Student: The target is a gene transfer agent family protein from Hyphomicrobiales: MSKPNLKAEFVSEWADGEFLFALKAGQIEELEKICDEGIGKIAFRCFSGTDFTYKHVRETIRLALIGGGMPAVEAERKAKTYIDGCPIDHQGDPFSNLKTARKVLQAVYFGWEDLPPLGEAEAGETPATEPTSETSEQPS

The starting nanobody is: QVQLVESGGALVQPGGSLRLSCAASGFTVSRYFMRWYRQAPGKEREWVAGMSGFTDPTSYEDSVKGRFTISRDDARNTVYLQMNSLKPEDTAVYYCNVFIGDDYWGQGTQVTVSS

Folding the sequences together gives this model.
């Protein structure tokens, strides 16, 4: 960990448990190969609302589980169970597949920071709590 | 805590220009992916433009490329969308967005392009 005060990994609730998510160099290279584009564009697509593809979301999560230590066969099984044929996002769900993929890419790009107490799992949906959801009457 | 407030939406003639502003509080705009979306009645919200906290790249939906420019003013913690050569198809509510562990949206500002 050479970046100041930041980690490119995090623990978050997702699917059926709590997992370490980390896209390490090998997983980033694999993701870029699968998506046929660079990590910067993958991140932009995932943050562009409807411009991402199913593959962007699925493979970001799967590879981040692997980088966090999950065996590859298990990561694929979880992707089949909890991503394939499942909603990509759901309003009010801070642990949706889309939001989980975005957390992974944000951690890779900017590091994991500015969330409730550092090192805490996904409490970082920092809806700003106080009325962020009131401030945005979100169509989704 | 995290807040986004859009402004600058108006009724304009085709071919006109308009600048939207998104004033942000509770976070620093240069450290996150900032985006503009729009939603026309009866349609899905669509991504329009985005920028990161890095110098490059800014990115645009094909239909607005060359006409719209996203920019930011770090001293005011504000993101802008300069819209030129406006077309009736650009009529929509425009939303500012940031992702910080979850999506945060502003209330939107209405842009109407018509004679």
């Amino acid at each position: 960990m050479s970046k100041p005060n930041l980690k490119a990994e995090f623990v978050s609730e997702w699917a059926d448990g709590e997992f370490l998510f980390a896209l390490k160099a090998g997983q980033i290279e694999e993701l870029e190969k699968i998506c046929d584009e660079g990590i910067g564009k993958i991140a932009f697509r995932c943050f562009s609302g409807t411009d991402f593809t199913y593959k962007h979301v699925r493979e970001t999560i799967r590879l981040a589980l692997i980088g966090g230590g999950m065996p590859a066969v298990e990561a694929e099984r979880k992707a089949k169970t909890y991503i394939d044929g499942c909603p990509i996002d759901h309003q009010g769900d801070p642990f949706s597949n889309l939001k989980t993929a975005r957390k992974v890419l944000q951690a890779v790009y900017f590091g994991w920071e500015d969330l409730p107490p550092l090192g805490e799992a996904e409490a970082g949906e920092t809806p700003a709590t106080e009325p962020t959801s009131e401030t945005s009457e979100q169509p989704s | 805590q995290v807040q986004l407030v859009e402004s600058g939406g108006a009724l304009v003639q085709p071919g006109g220009s308009l600048r939207l502003s998104c004033a942000a509080s509770g976070f620093t705009v240069s450290r996150y992916f900032m985006r503009w979306y729009r939603q026309a009645p009866g349609k899905e919200r669509e991504w329009v433009a985005g920028m990161s906290g890095f110098t490059d790249p800014t990115s645009y939906e094909d239909s607005v490329k060359g006409r719209f420019t996203i920019s930011r003013d770090d001293a005011r913690n504000t993101v802008y969308l300069q819209m030129n050569s406006l077309k009736p198809e650009d009529t929509a509510v425009y939303y500012c967005n940031v992702f910080i562990g979850d999506d945060y949206w502003g209330q939107g500002t209405q842009v109407t392009v018509s004679s």

How does it sit?

Tutor: It has no reliably predicted pose. Every structure and outcome here is computed, with designs judged at the modelled interface rather than measured. Numbering runs sequentially along each chain, and each mutant is compared with the baseline, the best design so far.

Student: G50 in CDR2 has no dependable contacts yet. I claim G50T would impair predicted recognition. True?

Tutor: Not true; predicted recognition improves greatly, and this becomes the baseline. T50 packs against target F44 and F47 and hydrogen-bonds to the F47 backbone, probably anchoring the binder on that aromatic patch.

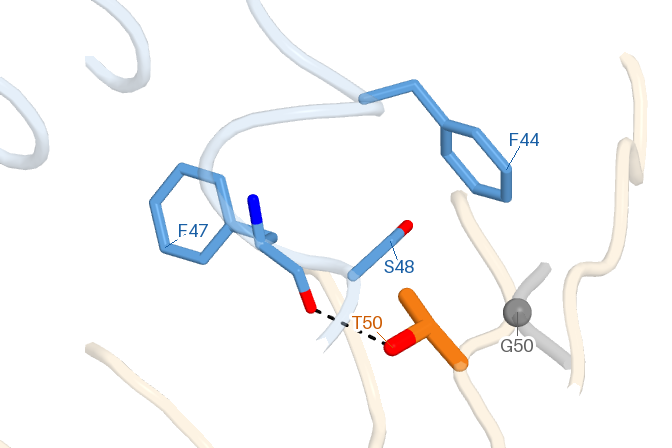
G50T near target F44, F47 and S48, with the old residue gray, the new orange and the target blue. These views use one predicted model apiece and draw its polar contacts as dashes; the text goes by what most predictions agree on, which may be fewer bonds.

Student: F33 in CDR1 rests against target A43, F44, F47, Y109 and F110. D102 in CDR3 touches target P94 and salt-bridges to target K99. Would F33W with D102W make modelled binding worse or better?

Tutor: Much worse. The pose shifts; W33 adds target Q106, while W102 reaches target T126 and T129 but loses the salt bridge. Either mutation could be responsible.

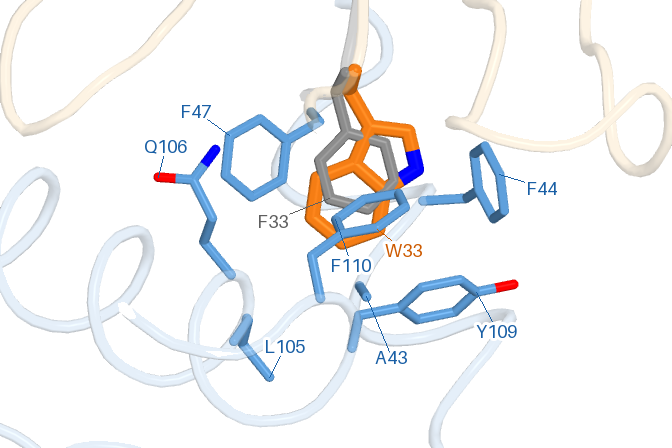
F33W near target F44, F47, Y109 and F110, with the old binder overlaid on the new pose.

Student: R35 in CDR1 packs against target F47, close to the similarly charged target R102. T58 in CDR2 grazes target F44. If I introduce R35Q and T58V, does predicted binding go down?

Tutor: Yes, it drops. Q35 only brushes target F47 and S48, V58 still grazes F44, and binder S59 loses its hydrogen bond to target S48. Arginine's packing may outweigh its repulsion, though the mutations aren't separated.

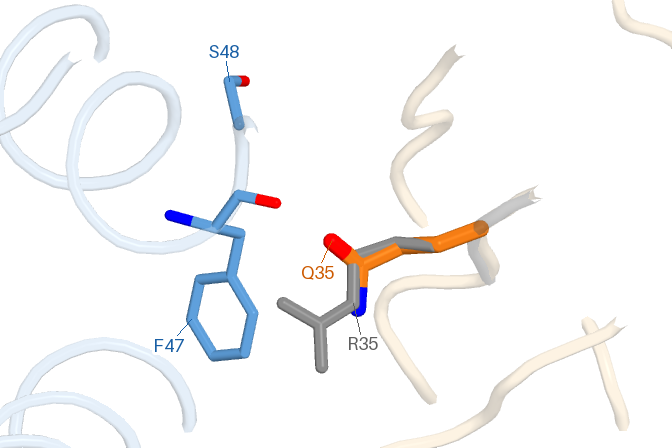
R35Q near target F47 and S48, with the old binder overlaid on the new pose.

Student: Y32 in CDR1 leans on target Q106, and F33 occupies the aromatic patch. Is Y32R with F33N likely to harm binding?

Tutor: Yes, likely very harmful; no reliable pose remains. Losing two neighboring rings plausibly removes essential packing, but I can't divide the blame.

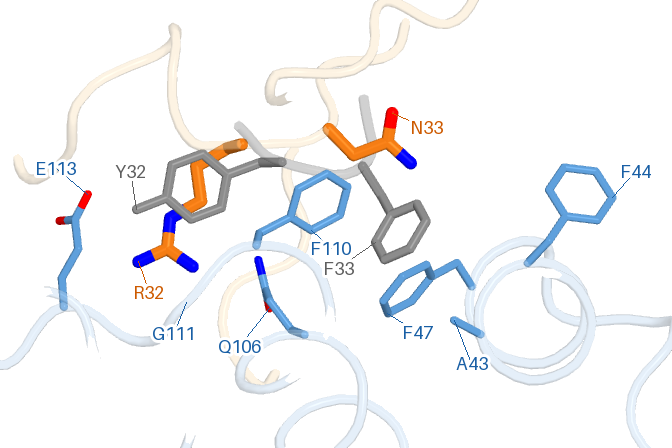
Y32R and F33N near target F44, F47, Q106 and F110.

Student: F54 in CDR2 has no steady contact. F99 in CDR3 touches target F47, K99, R102 and K103, and its backbone hydrogen-bonds to target Q106. F54N with F99L would impair predicted recognition. True?

Tutor: Not true; it improves, and both mutations enter the baseline. N54 makes no steady contact either, and L99 keeps all but the target K99 contact. In the shifted pose, binder R31 packs against target E113, and F33 gains packing and a backbone hydrogen bond with target Q106. CDR1 may sit better, though neither mutation alone gets credit.

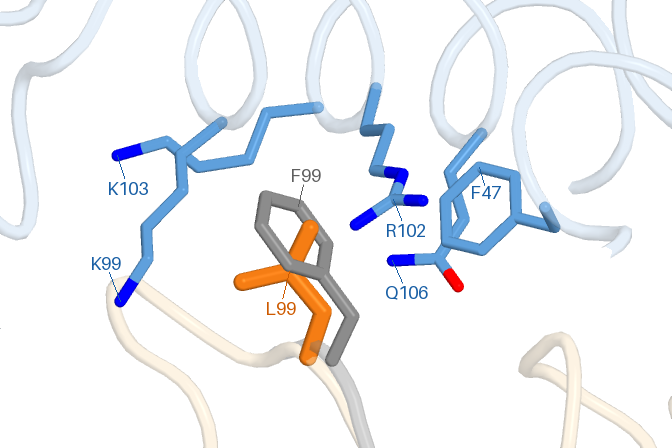
F99L near target F47, R102, K103 and Q106.

Student: F27 in CDR1 brushes target L115. Y32 touches target Q106 and hydrogen-bonds to target E113. Hypothetically, would F27W with Y32L make modelled binding worse or better?

Tutor: Far worse. The binder shifts and W27 reaches target E113 and P116, but L32 only skims target Q106 and F110. The hydrogen bonds from position 32 and F33's backbone disappear, perhaps outweighing the added packing.

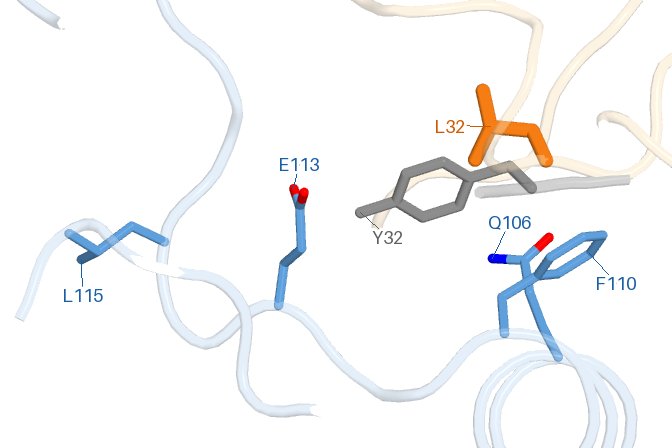
Y32L near target Q106, F110 and E113.

Student: R31 in CDR1 packs and forms a salt bridge with target E113. If I introduce R31N, does predicted binding go down?

Tutor: Yes, it drops. N31's backbone hydrogen-bonds to target Q106 in a shifted pose, while binder F33 and L99 lose their bonds there. A short, neutral amide presumably cannot replace the charge pair.

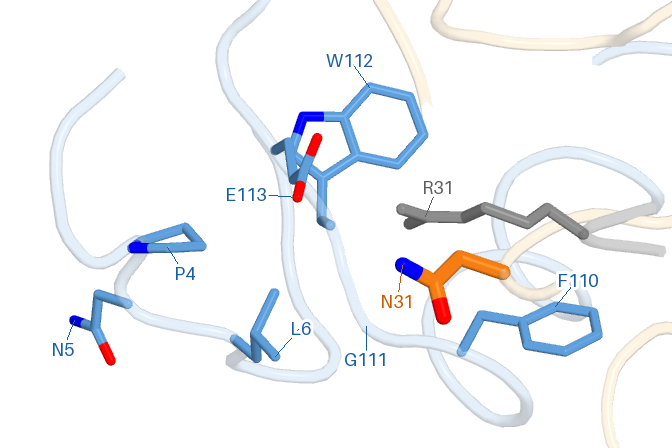
R31N near target F110, W112 and E113.

Student: L99 lies against target F47, R102 and K103. Is L99Q likely to be harmful?

Tutor: Yes, likely very harmful. Q99 hydrogen-bonds to the target K99 backbone but stops packing on target F47 and K103. The pose moves, costing binder F33 and S59 their hydrogen bonds. Since phenylalanine also does reasonably here, this site seems to want a nonpolar side chain.

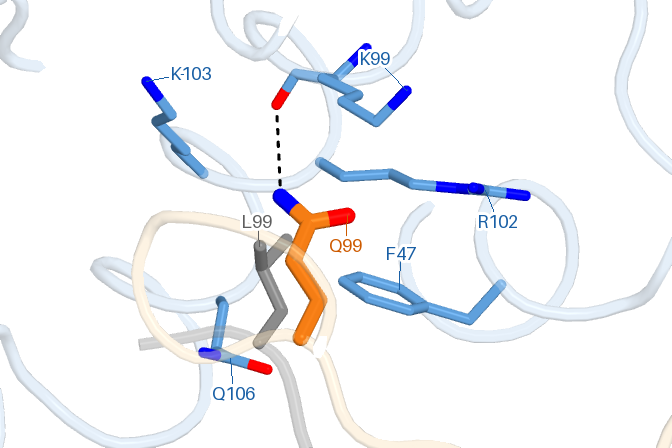
L99Q near target F47, K99, R102 and K103.

Student: Y104 in CDR3 touches target G119, and F27 grazes target L115. F27Y with Y104W would impair predicted recognition. True?

Tutor: Not true; it stays about level, so the baseline stands. The pose shifts: Y27 has no steady contact, W104 meets target L118, and binder R31 stops packing on target E113. Gains and losses may cancel.

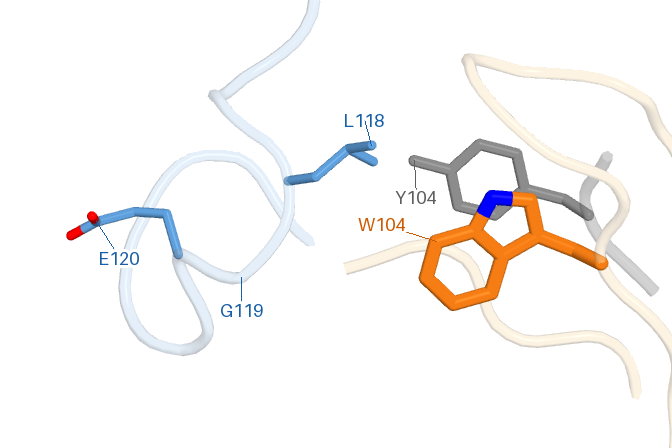
Y104W near target L118, G119 and E120.

Student: From those same light contacts, would F27R with Y104K make modelled binding worse or better?

Tutor: Much worse. Neither new side chain holds a contact. As the binder shifts, its R31 meets target F110, but its Y32, S59 and L99 lose hydrogen bonds. The added charges may unsettle the loops, though either could dominate.

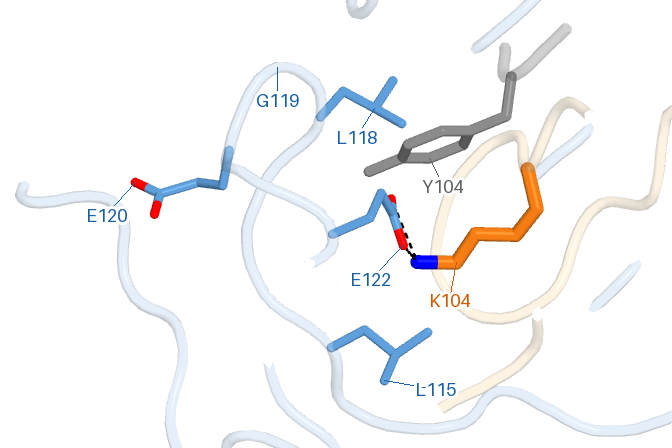
Y104K near target L118, G119, E120 and E122.

Student: T58 skims target F44, and D103 in CDR3 salt-bridges to target K99. If I introduce T58M and D103M, does predicted binding go down?

Tutor: Yes, sharply, leaving no trustworthy pose. Methionine cannot pair with lysine's charge, which is a plausible cause, but T58M may contribute.

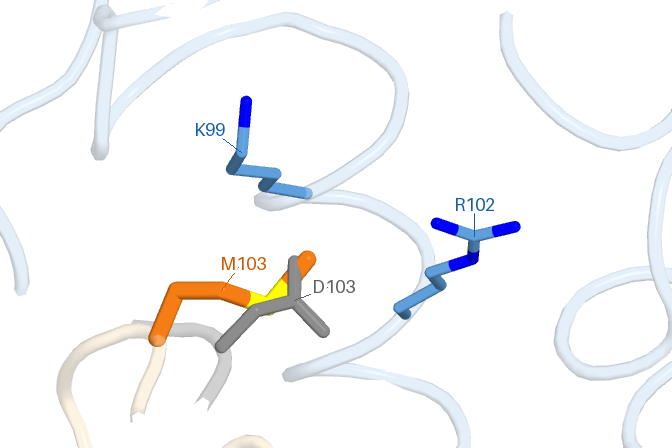
D103M near target K99 and R102.

Student: T50 packs against target F44 and F47 and hydrogen-bonds to the F47 backbone. Is T50S likely to be harmful?

Tutor: Yes, likely very harmful; the pose becomes uncertain, as with glycine. Serine retains the hydroxyl, so threonine's methyl probably matters, packing against the rings or orienting the hydrogen bond.

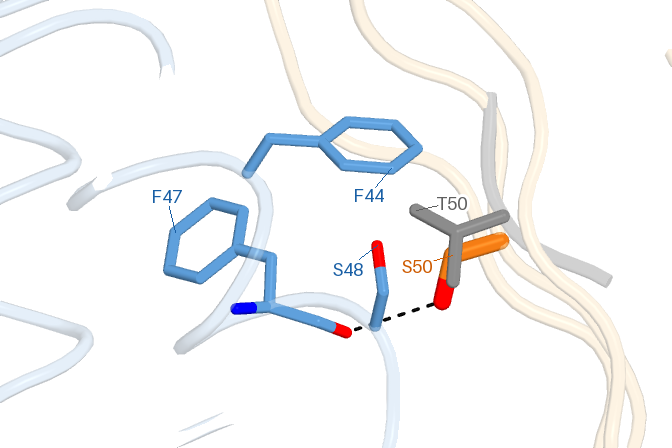
T50S near target F44, F47 and S48.

Student: G53 in CDR2 lightly touches target F110. G53N would impair predicted recognition. True?

Tutor: True, and severely. N53 packs against target F110, and binder T50 and S59 gain contacts, but the shift costs R31 its packing and Y32 and F33 their hydrogen bonds. A side chain here may push CDR1 out of place.

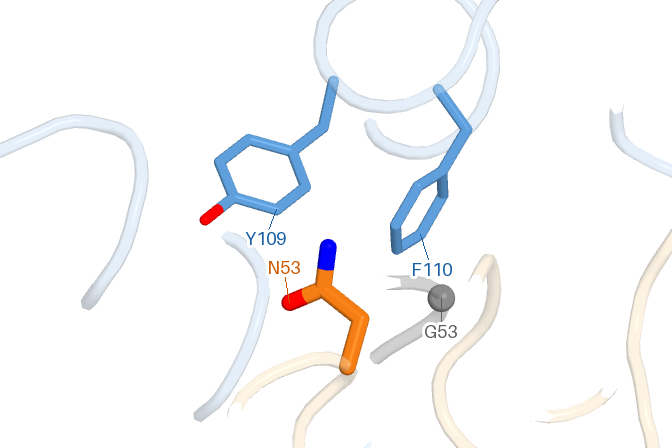
G53N near target Y109 and F110.

Student: Returning to R31 and its salt bridge with target E113, would R31Y make modelled binding worse or better?

Tutor: Worse. The pose shifts and Y31 rests against target P4 instead. Like asparagine, tyrosine is uncharged, suggesting that the positive charge matters.

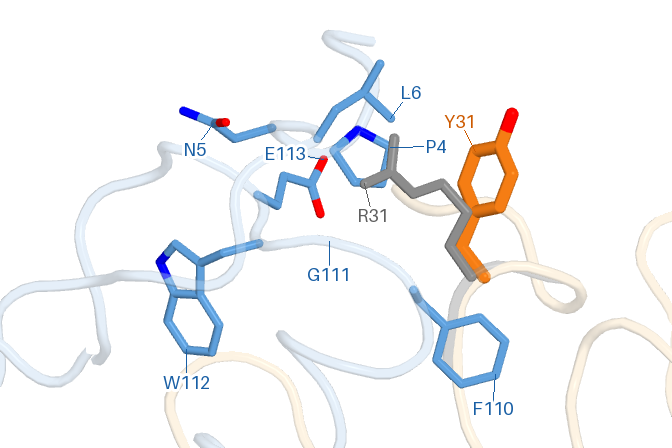
R31Y near target P4, F110 and E113.

Student: Y104 still touches target G119. If I introduce Y104L, does predicted binding go down?

Tutor: No, it goes up, and this mutant becomes the baseline. The pose shifts, yet L104 has no steady target contact, so the contacts don't explain the gain.

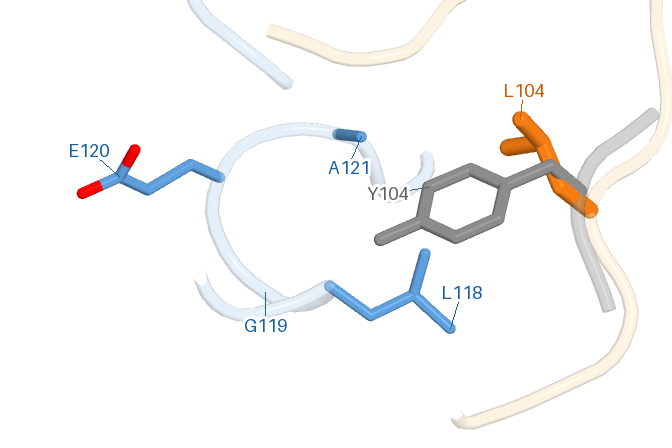
Y104L near target L118, G119 and A121.

Student: F33 packs against target A43, F44, F47, Q106, Y109 and F110, with a backbone hydrogen bond to Q106. Is F33W alone likely to be harmful?

Tutor: Yes, likely very harmful. W33 keeps the nonpolar neighbors but loses target Q106. The binder shifts, and R31's backbone bonds to Q106 while L99's lets go. The larger ring probably fits poorly, consistent with the earlier double mutant.

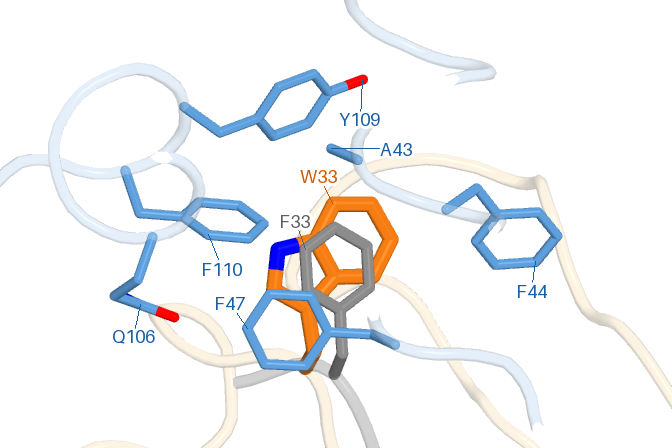
F33W near target F44, F47, Q106, Y109 and F110.

Student: Y32 packs against target Q106 and hydrogen-bonds to target E113. Y32H would impair predicted recognition. True?

Tutor: True, it is impaired. H32 only grazes target Q106, F110 and E113, and binder F33 loses its hold on Q106 as the pose shifts. Histidine may be too short to span tyrosine's two partners.

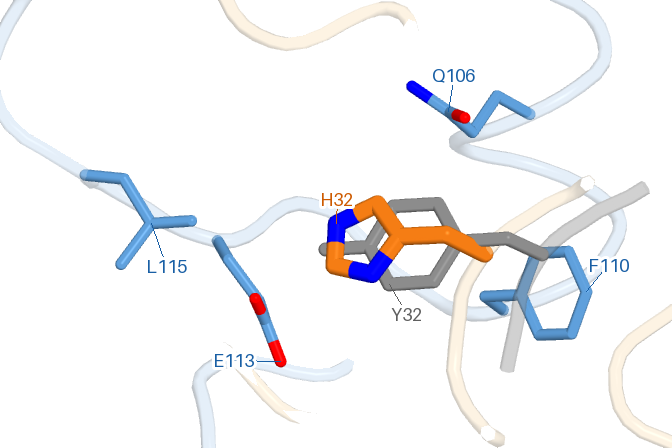
Y32H near target Q106, F110 and E113.

Student: Which design is best overall?

Tutor: The one carrying G50T, F54N, F99L and Y104L, predicted to be far better than the start, with a confidently modelled interface: QVQLVESGGALVQPGGSLRLSCAASGFTVSRYFMRWYRQAPGKEREWVATMSGNTDPTSYEDSVKGRFTISRDDARNTVYLQMNSLKPEDTAVYYCNVLIGDDLWGQGTQVTVSS

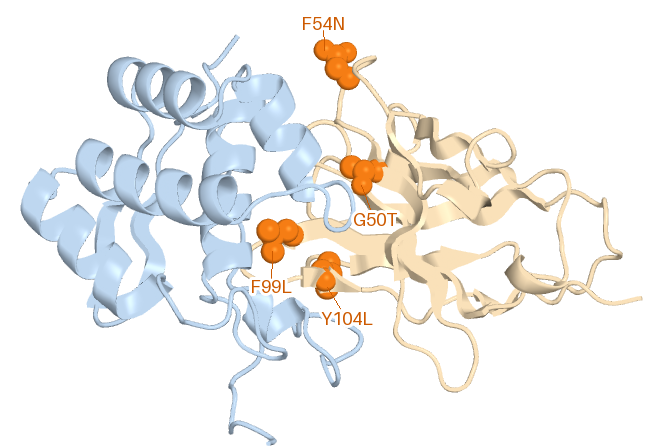
The final complex, with the target pale blue, the binder pale orange and the changed side chains as orange spheres.

Student: What does this target want from a binder?

Tutor: The predictions favor snug packing around target F44, F47, Y109 and F110, supplied by phenylalanine at binder position 33, threonine at 50 and a nonpolar residue such as leucine at 99, with glycine leaving room at 53. Binder W47, S52, P57 and S59 add surrounding contacts, though none was mutated.

They also favor polar partners around that core: binder R31 and Y32 for target E113, and backbone hydrogen bonds from F33 and L99 to target Q106. Binder D102 and D103 pair with target K99, and R35 packs against target F47; these look worth keeping, but were only changed alongside other mutations. Leucine is preferred over tyrosine at 104, for unclear reasons.

The predictions argue against extra bulk at 33 or 53, trimming threonine at 50, a polar side chain at 99, and giving up the charge at 31 or the tyrosine at 32.